The starting design was an antibody Fv sitting on an acidic, mostly helical face of bacterial acyl carrier protein.

Target sequence: MVFDKVKQIIAEELSIEAEDIKLESKLQEDLGADSLDAVEIIMAIEEEFDIEIDDNEVVKIKTVKNIVDYIEQTK

Starting design: VH: QVQLQESGPGLVKPSQTLSLTCSFSGFSLSMASLGVGWIRQPSGKGLEWLAHIYRDDDKYYNPSLKSRLTISKDTSKNQVSLKITSVTAADTAVYFCARGRKRLGAFDSWGQGTLVTVSS VL: DIQMTQSTSSLSASVGDRVTITCRASQSVGSPSNWYQQKPGKAVKLLIWWESFLASGVPSRFSGSGSGTDYTLTISSLQQEDFATYFCQQGYSTPLTFGQGTKLEIK

Here is the predicted structure of the unmutated complex.
Amino acid sequence: MVFDKVKQIIAEELSIEAEDIKLESKLQEDLGADSLDAVEIIMAIEEEFDIEIDDNEVVKIKTVKNIVDYIEQTK
Amino acid sequence: QVQLQESGPGLVKPSQTLSLTCSFSGFSLSMASLGVGWIRQPSGKGLEWLAHIYRDDDKYYNPSLKSRLTISKDTSKNQVSLKITSVTAADTAVYFCARGRKRLGAFDSWGQGTLVTVSS
Amino acid sequence: DIQMTQSTSSLSASVGDRVTITCRASQSVGSPSNWYQQKPGKAVKLLIWWESFLASGVPSRFSGSGSGTDYTLTISSLQQEDFATYFCQQGYSTPLTFGQGTKLEIK
């Protein structure tokens, strides 16, 4: 499932427990990612799902749900 | 707060092995895209990347020094070490360790540097 | 190997000036082009990553851009604390390489 894979990627990138990650979690405020962490996560997502996310769309990503929705919309 | 600190011998004689340690805090090598790199700067000169290491023993060396370099990590101690064998006066420099961002190709936090002088 | 060339080793400027520092890559390096600031006795500081993104805490008077093999760092209104040496760096491929540095001095 998309959310399960996204959750795993974020957990690996931030070294946090996957069970602490919710769809509504904010990458920076809730999960402690800085802007460089966020870009690393986006690139790991691009690799996992074999997609490209435009820089204009990257700046709109604030929550885990934003990532999941983008992947599902693109597929 | 991310902090990195280099420790080294200060003075090394030609033909000896230079050993450097980077001790860091505020991040862990258990994080998939973070690592530590070594960069040096001879007096009055530019920056030269030497090596870097990431979580999964993903190691890279500057090919101009590759046979002389060994990078290693101790994740539980938050330490990364660099050894340079067979040193000469050309290895005299300030040595920095820095946190690397694997996909970004950038070093986003640096130590203060430690001077190593190779002299008879 | 990708060479990064900063053709100007030093620049003199006054507080308030607009300053542009250039860097040329021996081939296109795309987004992974970065800029660093070095002051004596201080840790090297990342200013710009991926051509144009400001690192955390970097004042908005700093900006970066790239076109083809040419990369620039611009300081729109120079401040006293901006006198330092600036390095470009490519993160596209190993060996990772830096420009020679451009020292920005007070006029």

With each chain numbered sequentially, heavy-chain Arg101 and Arg103 of CDR-H3 reached the target's carboxylates, while CDR-H1 lay along target Glu12 to Ser15. Heavy-chain Leu104 and light-chain Trp49 and Trp50 covered a hydrophobic patch formed by target Leu36, Val39 and Met43. All structures, and all verdicts on binding, came from computation rather than measurement. Each mutant was built on and compared with the template, the best design up to that point.

## Heavy-chain Leu34Ile and light-chain Glu51Tyr

Heavy-chain Leu34Ile with light-chain Glu51Tyr was expected to help, and this mutant became the template. Neither original residue had steady contact with the target. Heavy-chain Ile34 only grazed target Asp37, whereas light-chain Tyr51 hydrogen-bonded to target Asp55. Trading a negative charge for a hydrogen-bond donor plausibly suited this acidic surface, though neither substitution was tested alone.

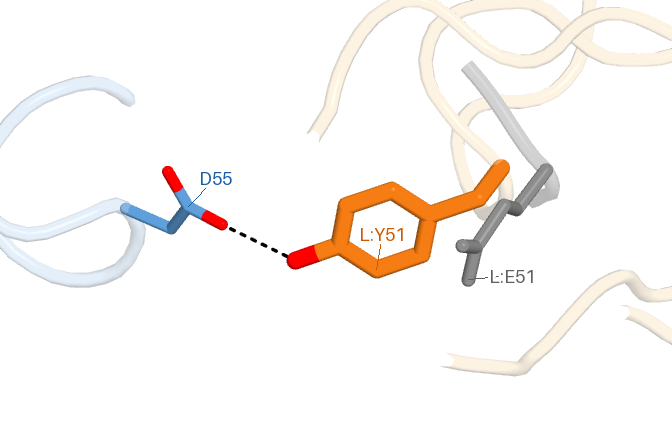
Light-chain Glu51Tyr beside target Asp55, with the old side chain gray, the new one orange and the target blue. In every panel, a dashed line is a polar contact in that particular model; the text goes by what most predictions agree on, which may be fewer bonds.

## Heavy-chain Arg55Tyr and Arg103Met

Combining heavy-chain Arg55Tyr and Arg103Met made binding far less likely, by the model. Arg55 in CDR-H2 had formed a salt bridge with target Glu12, and Arg103 with target Glu13, Glu40 and Glu47. The mutant could not be placed reliably, probably because neutral side chains cannot replace those ion pairs. Each substitution's share remained unknown.

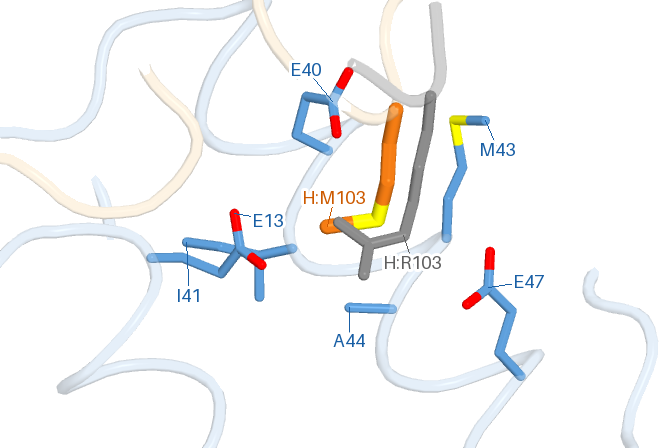
Heavy-chain Arg103Met, laid onto the template's pose, with target Glu13, Glu40 and Glu47.

## Light-chain Ser31Arg

With light-chain Ser31Arg, the model rated the design far more likely to bind, and the substitution was kept. This CDR-L1 serine had made no lasting contact. Arginine formed salt bridges with target Glu46 and Asp55 and a hydrogen bond to the target Ile53 backbone, while light-chain Trp50 settled against target Asp55 and Val58. The long, positive side chain apparently reached acids that serine could not.

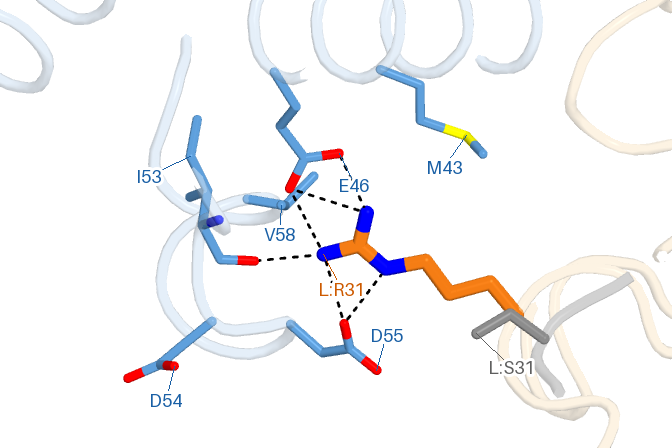
Light-chain Ser31Arg with target Glu46, Ile53 and Asp55.

## Heavy-chain Ser33Tyr

Heavy-chain Ser33Tyr was expected to hurt and was dropped. Serine had hydrogen-bonded to target Glu13; tyrosine lay against target Glu13, Asp37 and Glu40 and bonded to Asp37. However, heavy-chain Ser30 lost its hydrogen bond to target Ser15, and heavy-chain Ala32 its backbone bond to target Glu12, suggesting that the ring displaced CDR-H1.

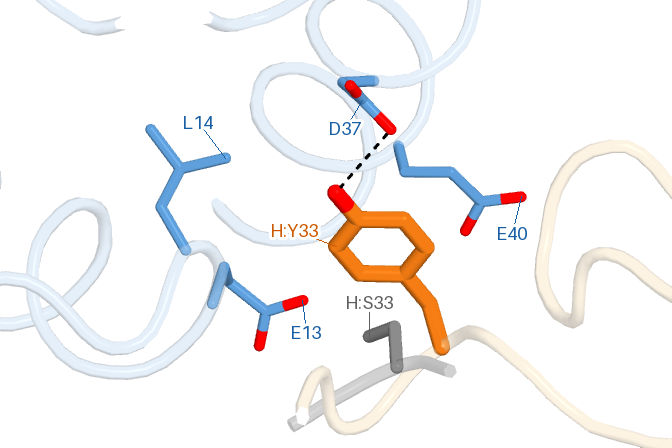
Heavy-chain Ser33Tyr among target Glu13, Leu14, Asp37 and Glu40.

## Heavy-chain Met31Ile and Arg103Leu

The mutant carrying heavy-chain Met31Ile and Arg103Leu was predicted to be much less likely to bind. Met31 had rested on target Glu13 and Leu14, and Arg103 had paired with the glutamates around it. No dependable pose emerged. Losing that arginine's charge was again the likely cause, though again a second substitution came with it.

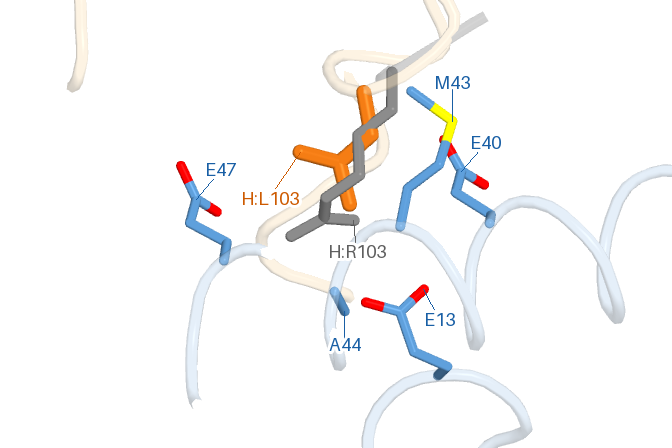
Heavy-chain Arg103Leu with target Glu13, Glu40 and Glu47.

## Light-chain Pro32Leu

Light-chain Pro32Leu raised the modelled likelihood of binding and joined the template. Proline had no steady contact, and leucine only brushed target Met43. Heavy-chain Leu104 now packed against that methionine, and heavy-chain Asp108 against target Leu36. Light-chain Arg31 leaned onto target Asp55 but released Glu46 and Ile53, and light-chain Tyr51 lost its hydrogen bond. Better packing over the hydrophobic patch may have outweighed these polar losses.

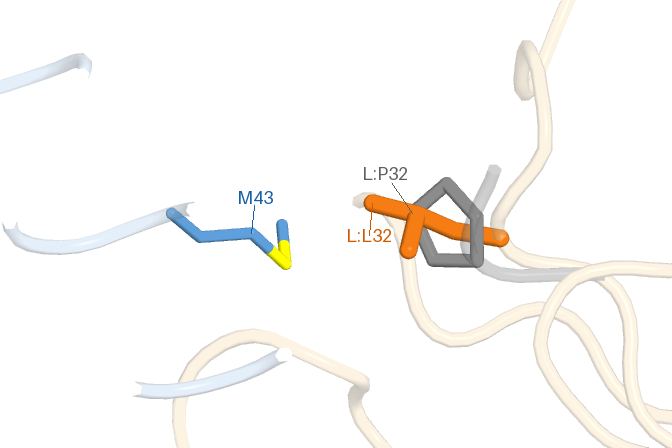
Light-chain Pro32Leu beside target Met43.

## Heavy-chain Ser30Gly

Predicted binding hardly moved with heavy-chain Ser30Gly, so the template stayed. The hydrogen bond to target Ser15 gave way to glancing contact with target Glu12 and Ser15, while light-chain Tyr51 regained its bond to target Asp55. The serine's bond was either minor or compensated for.

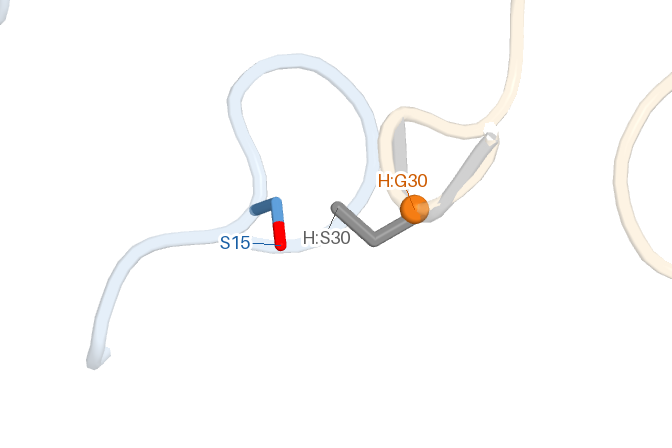
Heavy-chain Ser30Gly beside target Ser15.

## Heavy-chain Lys102Leu

Heavy-chain Lys102Leu was expected neither to help nor to hurt, and was not kept. Both residues bonded to target Glu40 through the backbone, which probably explained the tolerance. A positive charge without a salt-bridge partner seemed to add little here.

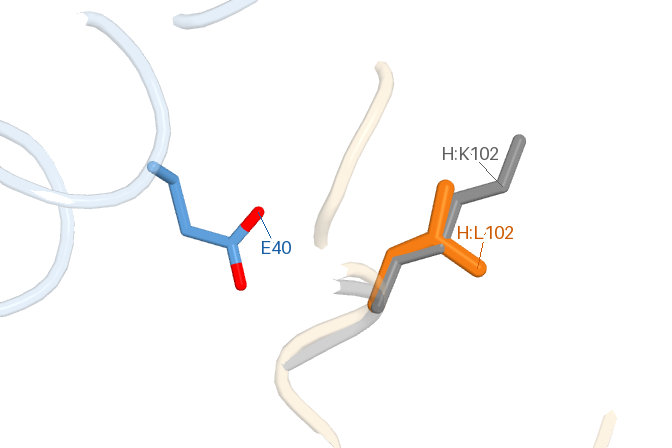
Heavy-chain Lys102Leu beside target Glu40.

## Heavy-chain Ala32Leu

The model found heavy-chain Ala32Leu about as likely to bind as the template, which was retained. Leucine preserved alanine's backbone bond to target Glu12 and its packing against target Glu12 and Glu13. Contacts shifted elsewhere, notably around light-chain Arg31, but the extra bulk found no new partner.

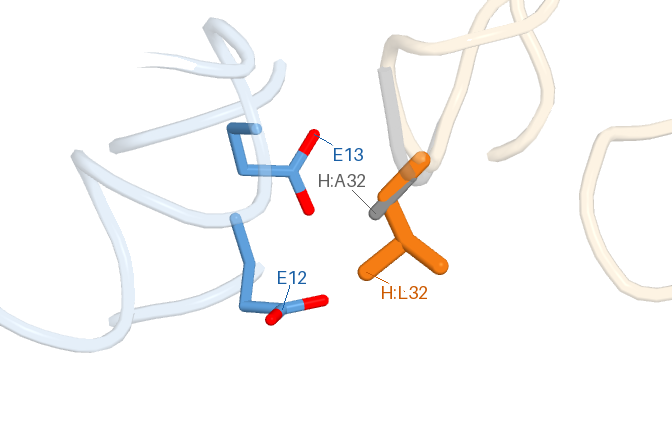
Heavy-chain Ala32Leu with target Glu12 and Glu13.

## Heavy-chain Ser30Glu

Heavy-chain Ser30Glu left the prediction essentially unchanged and was set aside. Glutamate lost the hydrogen bond to target Ser15 and merely skimmed target Glu12 and Ser15. Such loose contact may explain why an added negative charge was tolerated.

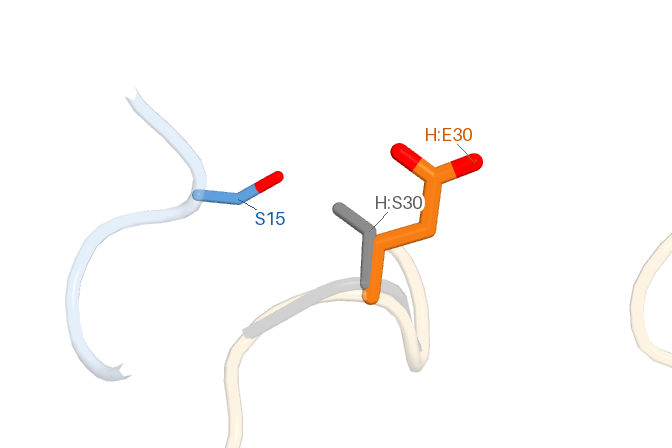
Heavy-chain Ser30Glu near target Ser15.

## Heavy-chain Ser30Ala

No real change in binding was expected from heavy-chain Ser30Ala, and serine stayed. Alanine, lacking the hydroxyl, made only faint contact with target Glu12 and Ser15. Together with glycine and glutamate, it suggested that the Ser15 hydrogen bond was dispensable.

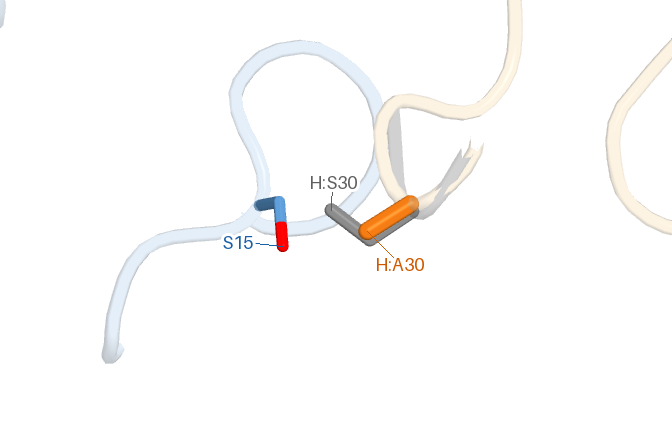
Heavy-chain Ser30Ala with target Ser15.

## Heavy-chain Arg99Gly

Heavy-chain Arg99Gly was less likely to bind, by the model. Arginine had only grazed target Asp34, and glycine made no steady contact, so direct contacts explained little. Longer-range attraction may have been lost, or glycine may have loosened the base of CDR-H3.

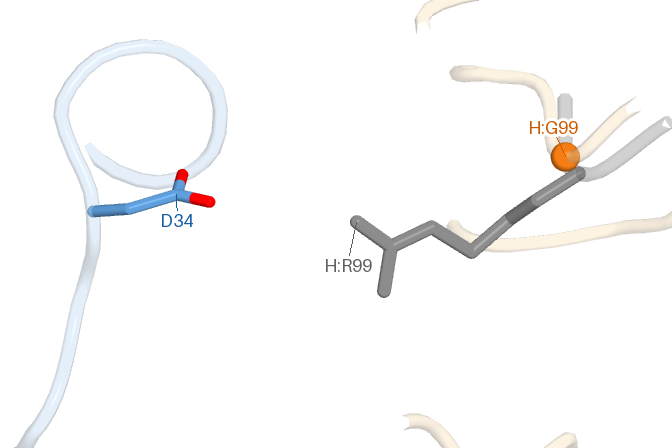
Heavy-chain Arg99Gly near target Asp34.

## Heavy-chain Ser30His and light-chain Trp49Met

Together, heavy-chain Ser30His and light-chain Trp49Met were expected to hurt badly. Histidine kept the bond to target Ser15, and methionine, like the framework tryptophan, covered target Ser35, Leu36 and Val39. Yet heavy-chain Met31 lost target Leu14, and heavy-chain Ala32 lost target Glu12. The earlier tolerance at heavy-chain position 30 cast suspicion on losing the broad indole ring, but histidine could also have disturbed CDR-H1.

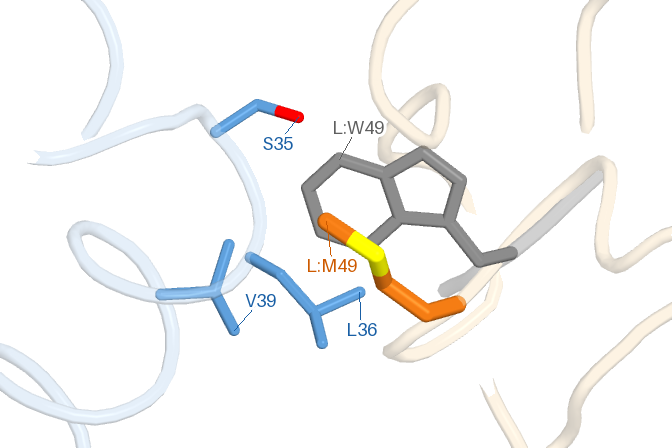
Light-chain Trp49Met with target Ser35, Leu36 and Val39.

## Heavy-chain Asp108Arg

Heavy-chain Asp108Arg sharply lowered the computed likelihood of binding. Aspartate had touched target Leu36 and sat near the like charge of target Asp34, so reversing it looked favorable on paper. The mutant, however, had no trustworthy pose. The contacts did not explain this; perhaps aspartate supported the shape of CDR-H3.

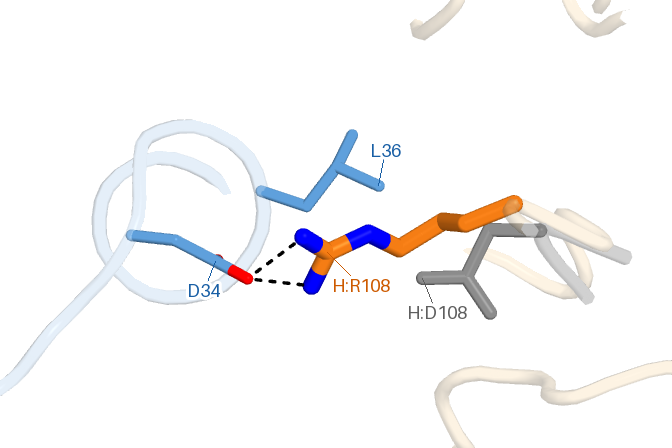
Heavy-chain Asp108Arg with target Asp34 and Leu36.

## Heavy-chain Leu104Met

Binding became less likely in the model with heavy-chain Leu104Met. Methionine kept leucine's contacts with target Leu36 and Glu40 but lost Met43, which light-chain Trp50 picked up. Heavy-chain Lys102 also lost its backbone bond to target Glu40. Branched leucine probably seated the loop better than flexible methionine.

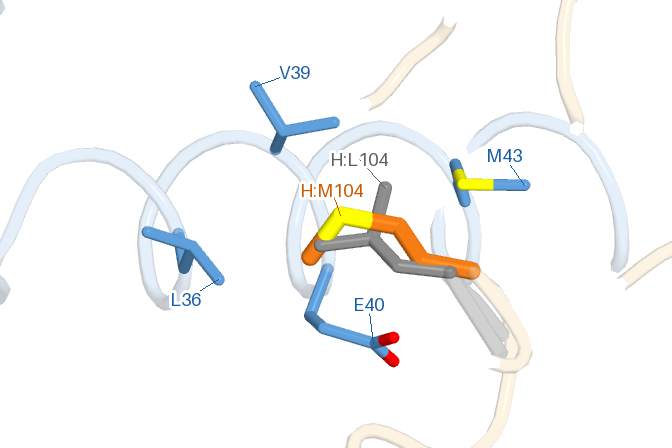
Heavy-chain Leu104Met among target Leu36, Val39, Glu40 and Met43.

## Heavy-chain Ser33Tyr and light-chain Tyr51Lys

Pairing heavy-chain Ser33Tyr with light-chain Tyr51Lys was expected to hurt greatly. The new tyrosine again exchanged a hydrogen bond to target Glu13 for one to Asp37, and heavy-chain Ala32 again lost its backbone bond. Light-chain Lys51, like its predecessor, scarcely reached target Asp55. The drop exceeded that for Ser33Tyr alone, but the template had since changed, so lysine's part was uncertain.

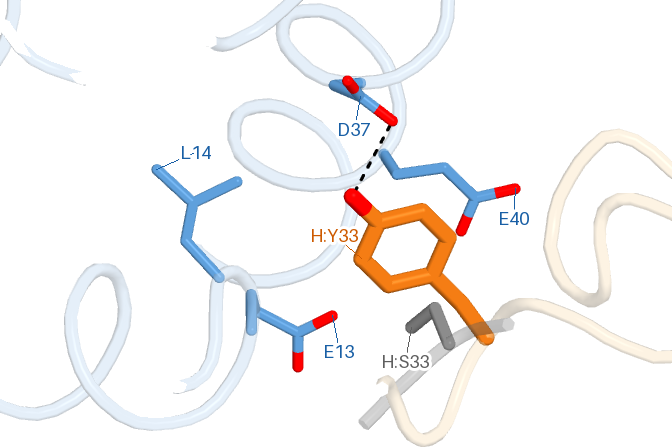
Heavy-chain Ser33Tyr with target Glu13, Leu14, Asp37 and Glu40.

## The final design

The best design overall carried heavy-chain Leu34Ile and light-chain Ser31Arg, Pro32Leu and Glu51Tyr. By the model, it was far more likely to bind than the start, and its interface was predicted with confidence.

Final design: VH: QVQLQESGPGLVKPSQTLSLTCSFSGFSLSMASIGVGWIRQPSGKGLEWLAHIYRDDDKYYNPSLKSRLTISKDTSKNQVSLKITSVTAADTAVYFCARGRKRLGAFDSWGQGTLVTVSS VL: DIQMTQSTSSLSASVGDRVTITCRASQSVGRLSNWYQQKPGKAVKLLIWWYSFLASGVPSRFSGSGSGTDYTLTISSLQQEDFATYFCQQGYSTPLTFGQGTKLEIK

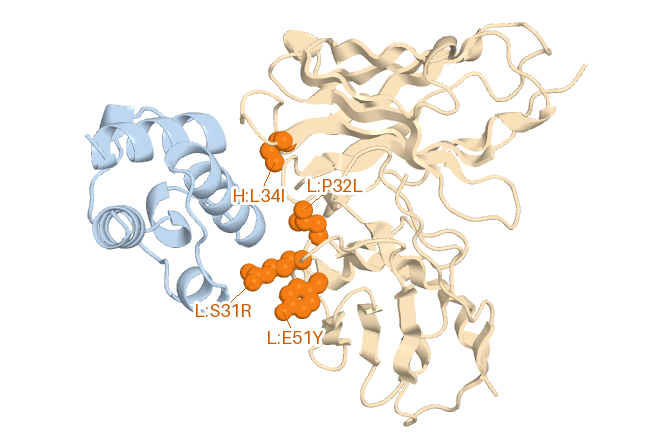
The final complex, with the target pale blue, the binder pale orange and side chains that differ from the start as orange spheres.

The predictions favored arginines that reached the target's carboxylates, most clearly at light-chain 31. Heavy-chain Arg55, Arg101 and Arg103 supplied the other salt bridges, and both double mutants lacking Arg103 fared very poorly. Around target Leu36, Val39 and Met43, the preference was for leucine at heavy-chain 104 and light-chain 32, and probably tryptophan at light-chain 49. Small, polar serine suited heavy-chain 33, whereas heavy-chain 30, 32 and 102 accepted the single substitutions tried without gain.

The changes to avoid, on these predictions, were a bulky ring at heavy-chain 33, removal of salt-bridging arginines, and disturbance of heavy-chain Arg99 or Asp108 at the base of CDR-H3. Even against this acidic target, added positive charge was favored only where it found a partner and the rest of the interface held together.